How does a protein grip a helical surface where greasy and charged side chains lie side by side? This site on a DUF3848 domain-containing protein from Roseburia mixes leucine, methionine, isoleucine and tyrosine with glutamate, arginine and histidine. A binder has to cover the nonpolar groups without leaving the polar ones cut off from water and short of partners.

The target sequence: MTLNEKVHYEYERFYLDMMRTSKENIFAHSDEIEAKKMLKKAILNKIKNMNEDEVESLLVEDNLLESAYHFLKEARWDNEAESFHQIVSQWLAALLKTDEV

The starting binder, a nanobody: QVQLQESGGGSVQAGGSLTLSCAASGYTFDISIMGWFRQAPGKENEGVAAISIRVGVTTYADSVKGRFTISRDNAKDTVYLRMNSLKPEDTAIYYCASILEDNRRFDEWDYWGQGTQVTVSS

Residues are numbered sequentially along each chain, with no antibody numbering scheme. All structures and binding changes here are computed predictions, not measurements. Each mutant is made from the current lead, the best binder so far.

In the binder's CDR2 loop, V57 rests against target Y9, R13 and L16. What is the predicted verdict on V57D?

Result: Detrimental, and the starting design remains the lead. The mutant cannot be placed reliably on the target. Aspartate might seem a partner for target R13, but it probably pays too much to shed water beside a leucine and an aromatic ring.

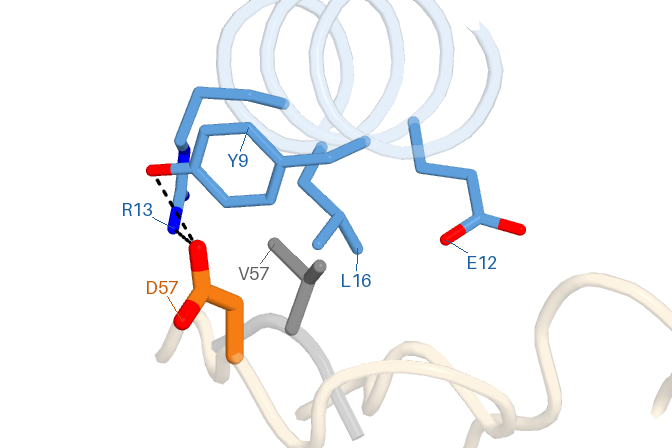
V57D beside target Y9, E12, R13 and L16, with the old side chain gray, the new one orange and target residues blue. In every panel, a dashed line is a polar contact in that particular model; a bond that most other predictions lack is treated as absent in the text.

Binder S52, also in CDR2, touches target L16. Which way does the predicted affinity move with S52R?

Result: Downward, so the mutation is dropped. No dependable binding arrangement emerges. A long, charged arginine may simply not fit the space that serine occupies.

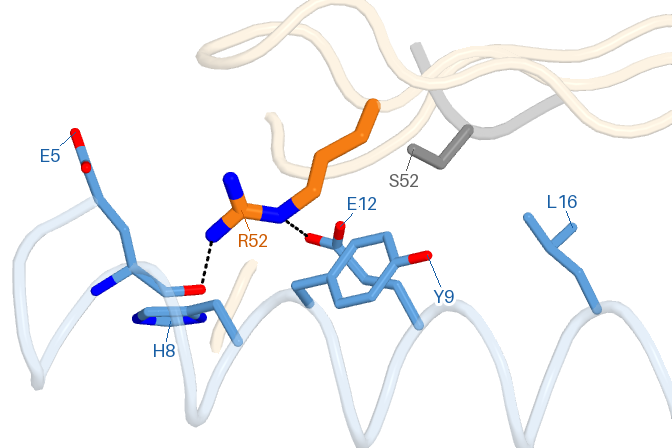
S52R with target E5, H8, Y9, E12 and L16.

In CDR3, binder N103 has no consistent contact with the target. Is binding expected to be weaker or stronger with N103F?

Result: Weaker, and the lead is unchanged. The mutant's placement is uncertain, so contacts cannot explain the loss.

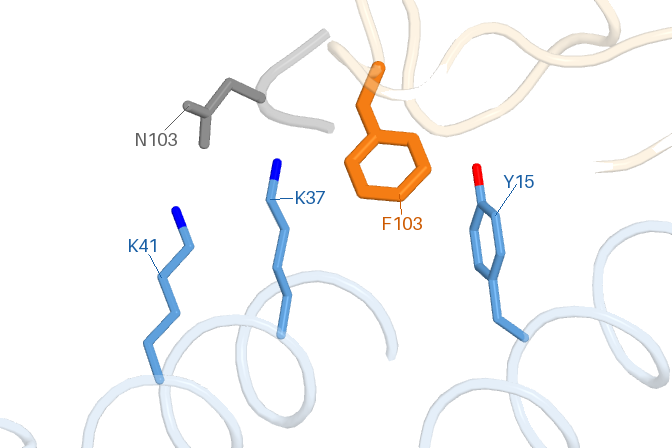
N103F laid onto the earlier design's pose, with target Y15, K37 and K41.

Binder T59 in CDR2 lies against target L16 and D17 and hydrogen-bonds to target R20. Would T59V be a gain or a loss for predicted binding?

Result: A loss, so threonine stays. The modelled complex becomes unreliable. Valine has nearly the same shape but a methyl in place of the hydroxyl, which suggests that a polar group suits this spot beside the target's charged D17 and R20.

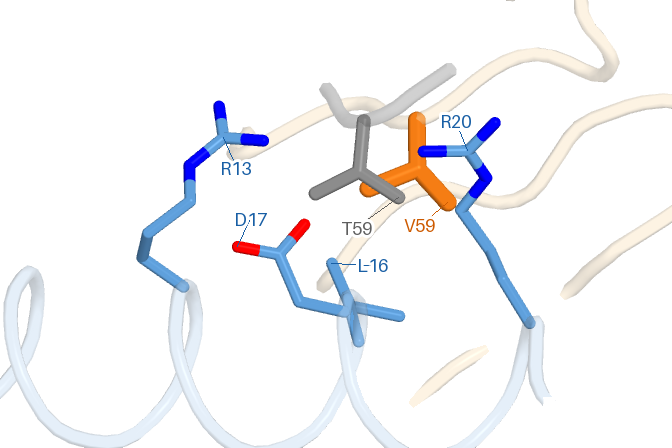
T59V with target R13, L16, D17 and R20.

Binder S52 still has target L16 as its contact. Would S52T hurt how the binder is predicted to stick?

Result: No, it should help, and this mutant becomes the current lead. T52 keeps the L16 contact while touching and hydrogen-bonding to target E12. Nearby, binder R54 meets target H8 and binder V57 reaches target E12. Threonine's added methyl plausibly fills space and steadies the hydroxyl toward the carboxylate.

The gain comes despite some costs. Binder A50 leaves target L16, binder T59 and W109 lose their hydrogen bonds to target R20 and the M19 backbone respectively, and binder K65 comes near the like charge of target R20.

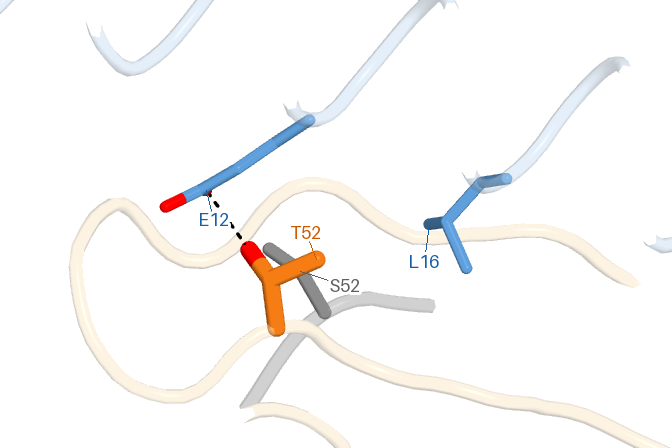
S52T with target E12 and L16.

Binder V57 now sits among target Y9, E12, R13 and L16. Compare the V57L mutant with the current lead: which is predicted to bind more tightly?

Result: The current lead. L57 loses touch with target L16, and the backbone hydrogen bond from binder T58 to target R13 disappears. Binder R54 gains a hydrogen bond to target H8, while target K37 trades the binder's E101 backbone for that of N103. The longer leucine seems to fit less snugly, so shape probably matters here along with nonpolar character.

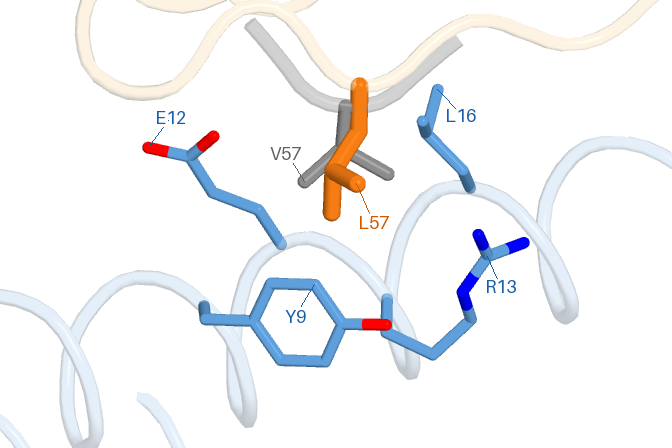
V57L with target Y9, E12, R13 and L16.

Binder G56 in CDR2 only grazes target E12. What is the computed verdict on G56R?

Result: Detrimental, so glycine stays. Although arginine could in principle pair with a glutamate, no trustworthy complex is predicted. The loop may need a backbone shape that glycine adopts more easily than other residues.

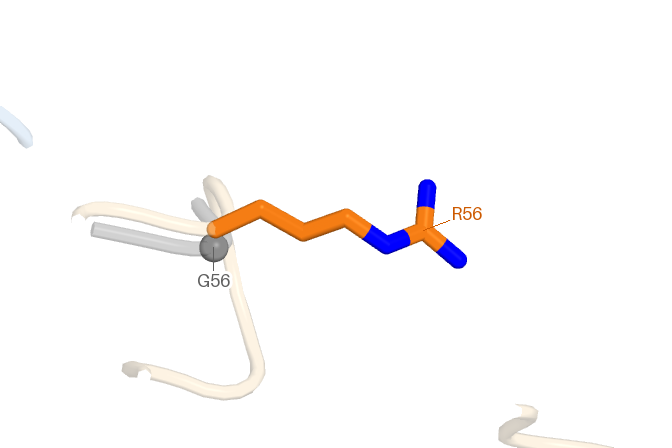
G56R, with no target residue close enough to be drawn.

Binder T52 contacts target E12 and L16 and hydrogen-bonds to that glutamate. In which direction does the modelled affinity move with T52V?

Result: Sharply downward, and threonine is kept. The mutant finds no well-defined position on the target. Valine preserves the branched shape but cannot make a side-chain hydrogen bond, which points to the hydroxyl as an important part of threonine's contribution.

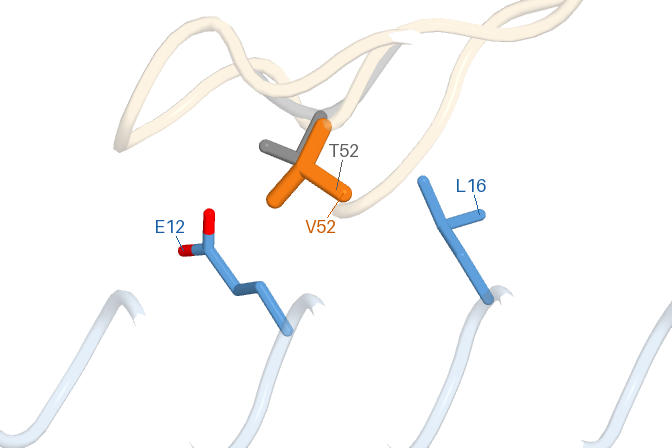
T52V laid onto the earlier design's pose, with target E12 and L16.

Binder R54 in CDR2 leans on target H8. Is predicted binding weaker or stronger with R54F?

Result: Neither; it is about the same, and the lead keeps arginine. F54 also lies against target H8. Both side chains offer a flat surface to a histidine ring, so the positive charge appears dispensable.

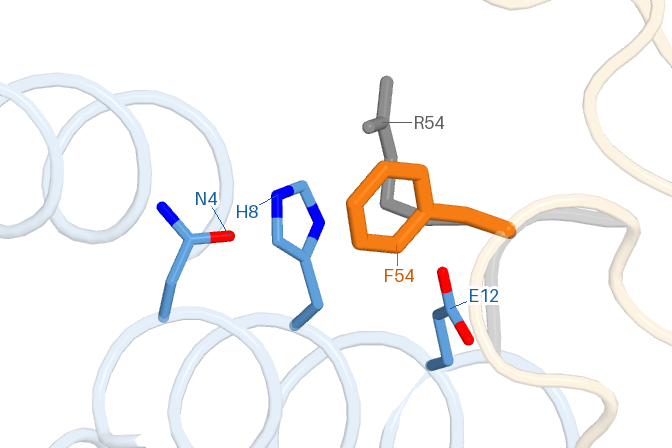
R54F with target N4, H8 and E12.

Binder W109 in CDR3 makes only slight contact with target M19 in the current lead. Would W109L be a gain or a loss for computed binding?

Result: A large loss, so tryptophan stays. The mutant's binding geometry is unresolved, and the slight original contact hardly explains such a drop. The broad indole ring may support the shape of CDR3 itself.

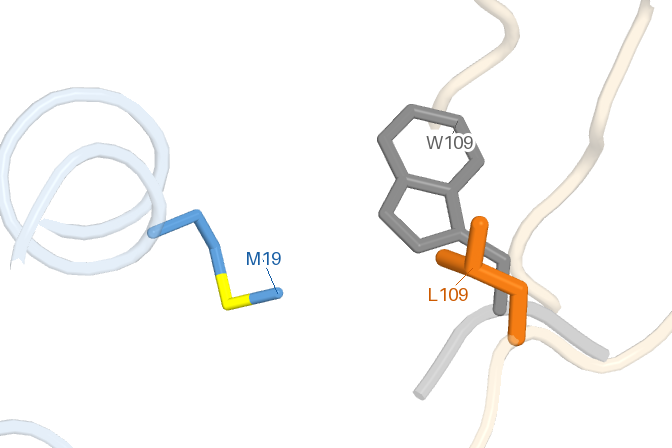
W109L laid onto the earlier design's pose, with target M19.

Binder D107 in CDR3 lies against target K23. Would D107G be expected to hurt the binder's hold on the target?

Result: No, it is predicted to help, and the current lead becomes S52T+D107G. G107 only brushes target M19, K23 and I26. Giving up an acid beside a lysine looks costly, but exposed charge pairs are often worth little. Glycine may let the loop settle near the methionine and isoleucine without bringing a charge along.

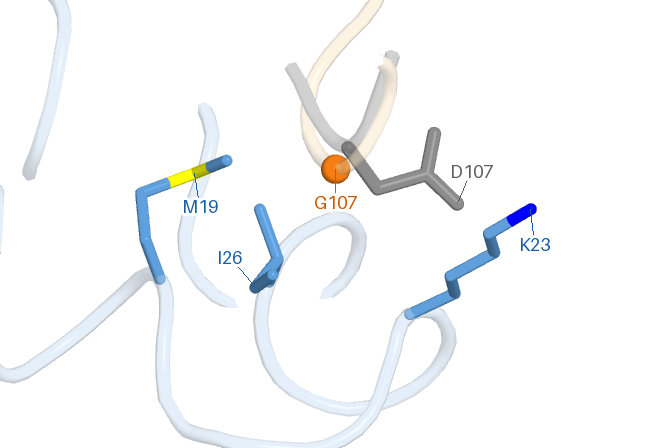
D107G with target M19, K23 and I26.

Binder V55 in CDR2 nestles against target H8, Y9 and E12. Between the V55W mutant and the current lead, which is modelled as the tighter binder?

Result: The current lead. W55 reaches target E5 and keeps E12 but gives up H8 and Y9. Binder R54 also loses target H8, though binder T59 regains its hydrogen bond to target R20. Tryptophan is probably too large for the niche that valine fills.

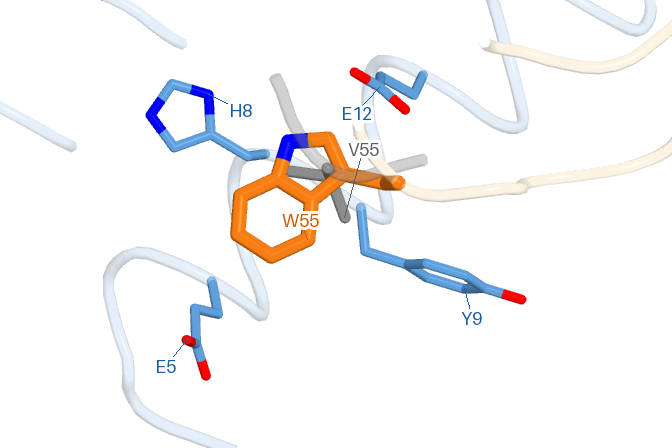
V55W with target E5, H8, Y9 and E12.

Binder E101 in CDR3 has a glancing contact with target K37. What verdict is predicted for E101W?

Result: Strongly detrimental, and the mutation is discarded. W101 merely skims target K37 and K40. These faint contacts explain little, although an acid plausibly suits a pair of lysines better than a large ring with nowhere to bury itself.

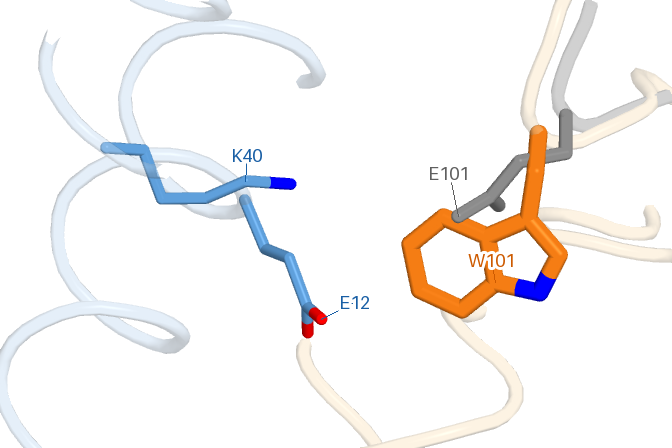
E101W with target E12 and K40.

In CDR1, binder I33 presses against target Y15 and L16. Which way does the expected affinity go with I33R?

Result: Steeply downward, so isoleucine stays. The mutant has no credible placement on the target. The likely trouble is that a charged group replaces a hydrocarbon on a nonpolar patch.

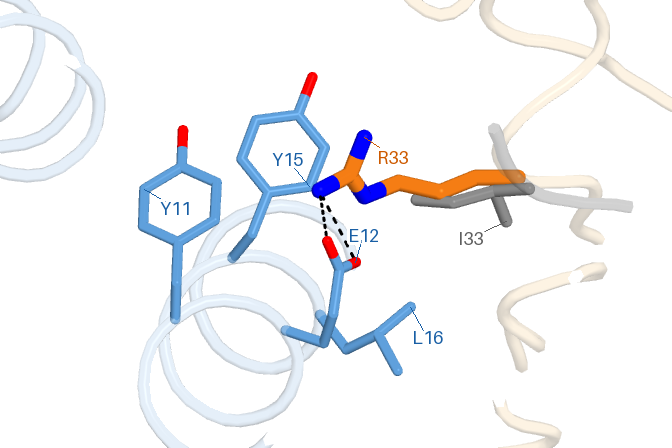
I33R with target Y11, E12, Y15 and L16.

Binder G56 remains just within reach of target E12. Is modelled binding weaker or stronger with G56D?

Result: Weaker, and the lead stands. D56 makes no lasting target contact. Elsewhere, binder V55 gains target E5, binder T59 hydrogen-bonds to target R20, and binder F106 exchanges target S30 for Y15. Repulsion from target E12 could contribute, but since arginine also fares worse here, a preference for glycine's backbone freedom is the simpler inference.

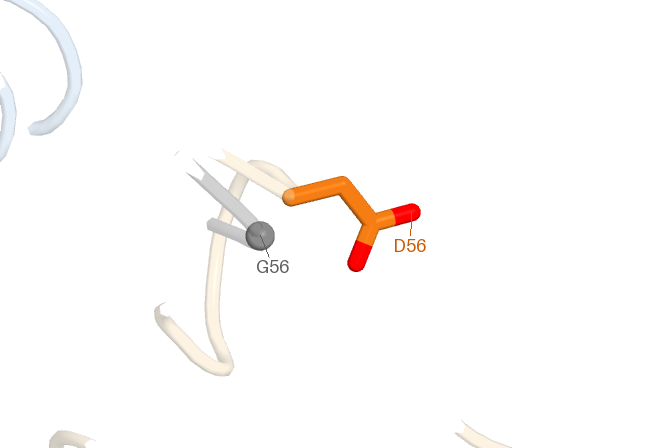
G56D, with no target residue near enough to be shown.

Binder R104 in CDR3 has no regular partner on the target. Would R104L be a gain or a loss for predicted binding?

Result: A gain, making S52T+R104L+D107G the current lead. L104 has no regular target contact either, but nearby binder F106 picks up target Y15, M18 and M19 while leaving S30. The benefit therefore seems indirect: leucine may favor a loop shape that seats the phenylalanine among hydrophobic side chains.

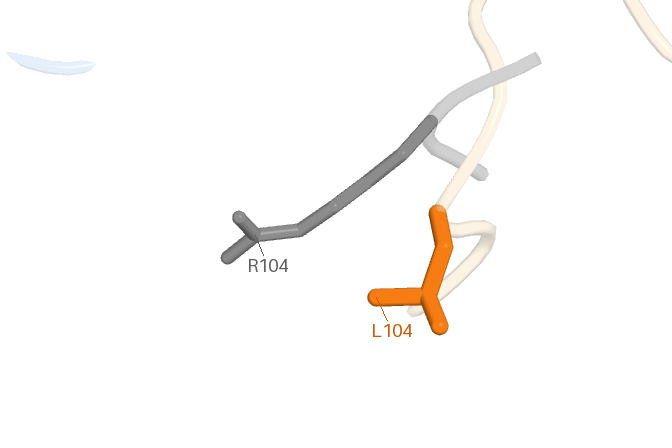
R104L, with no target residue close enough to be drawn.

In this lead, binder T52 still touches target L16 and E12, with a hydrogen bond to the latter. Would T52S hurt predicted binding?

Result: Yes, it is predicted to hurt badly, so threonine stays. S52 keeps target L16 but loses E12. Binder R54 and V55 both lose target H8, and V55 also loses target Y9. New contacts from binder T59, I99 and F106 to target D17, M19 and S30, respectively, do not compensate. A hydroxyl alone seems insufficient without the methyl that helps position it.

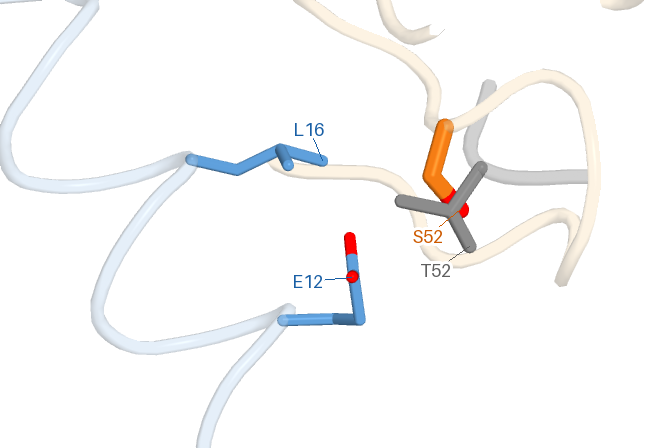
T52S with target E12 and L16.

Binder I33 continues to cover target Y15 and L16. Compare the I33F mutant with the current lead: which is expected to bind more tightly?

Result: The current lead, by a wide margin. F33 touches the same target residues, so the contacts do not account for the drop. Taken with I33R, this suggests that the position needs isoleucine's compact shape as well as its hydrophobicity.

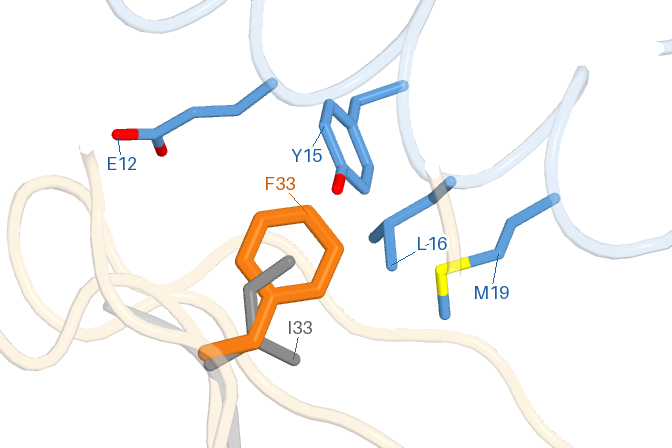
I33F with target E12, Y15, L16 and M19.

Binder T52 sits against target E12 and L16, hydrogen-bonded to the glutamate. What is the predicted verdict on T52Q?

Result: Strongly detrimental, and the lead is unchanged. Q52 still touches and hydrogen-bonds to target E12, but trades target L16 for Y9, and the binder shifts. Binder I33 moves from target Y15 to E12, binder V55 leaves target H8 and E12 for E5, and binder I99 meets target Y15. Making the bond with a longer side chain apparently pushes the neighbors out of register.

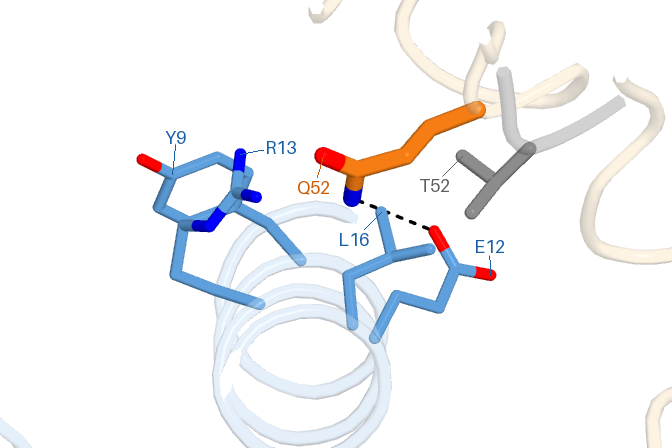
T52Q with target Y9, E12, R13 and L16.

The best design overall is S52T+R104L+D107G. It is predicted to bind far better than the starting nanobody, and its interface is modelled with confidence.

Its sequence: QVQLQESGGGSVQAGGSLTLSCAASGYTFDISIMGWFRQAPGKENEGVAAITIRVGVTTYADSVKGRFTISRDNAKDTVYLRMNSLKPEDTAIYYCASILEDNLRFGEWDYWGQGTQVTVSS

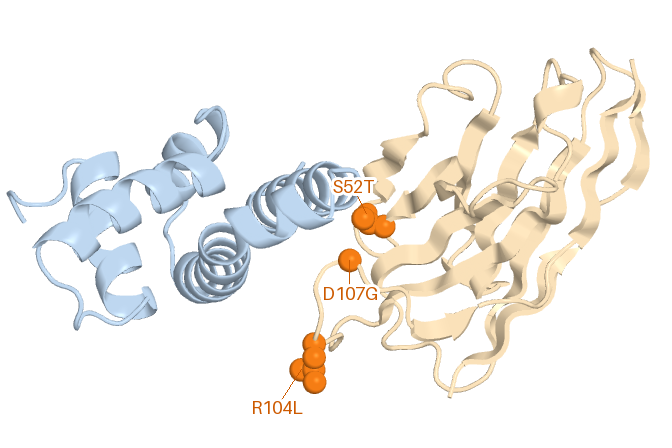
The whole final complex, with the target pale blue, the binder pale orange and the side chains that differ from the start as orange spheres.

The predictions favor a binder that fits compact side chains around target E12, Y15 and L16. Binder position 52 does best with threonine, which combines a hydrogen bond to target E12 with nonpolar contact to L16. Around it, the preferred binder residues are isoleucine at 33, valines at 55 and 57, and glycine at 56, while 54 accepts either arginine or phenylalanine against target H8. The target's arginines receive polar partners: R13 bonds to the backbone of binder T58, and R20 to binder T59 and the backbone of binder Y60.

In CDR3, the favored arrangement sets the ring of binder F106 among target Y15, M18, M19, I26 and I33, with binder W109 against target M19. The loop does better with leucine at 104 and with glycine at 107, whose backbone hydrogen-bonds to target Y15 in the final complex.

The predictions argue against adding charge at binder positions 33, 52, 56 or 57, enlarging the closely fitted residues at 33, 52, 55 and 57, or removing the hydroxyl at 52 or 59. They also disfavor tryptophan at 101, phenylalanine at 103 and leucine at 109, so a residue with little direct contact should not be assumed free to change.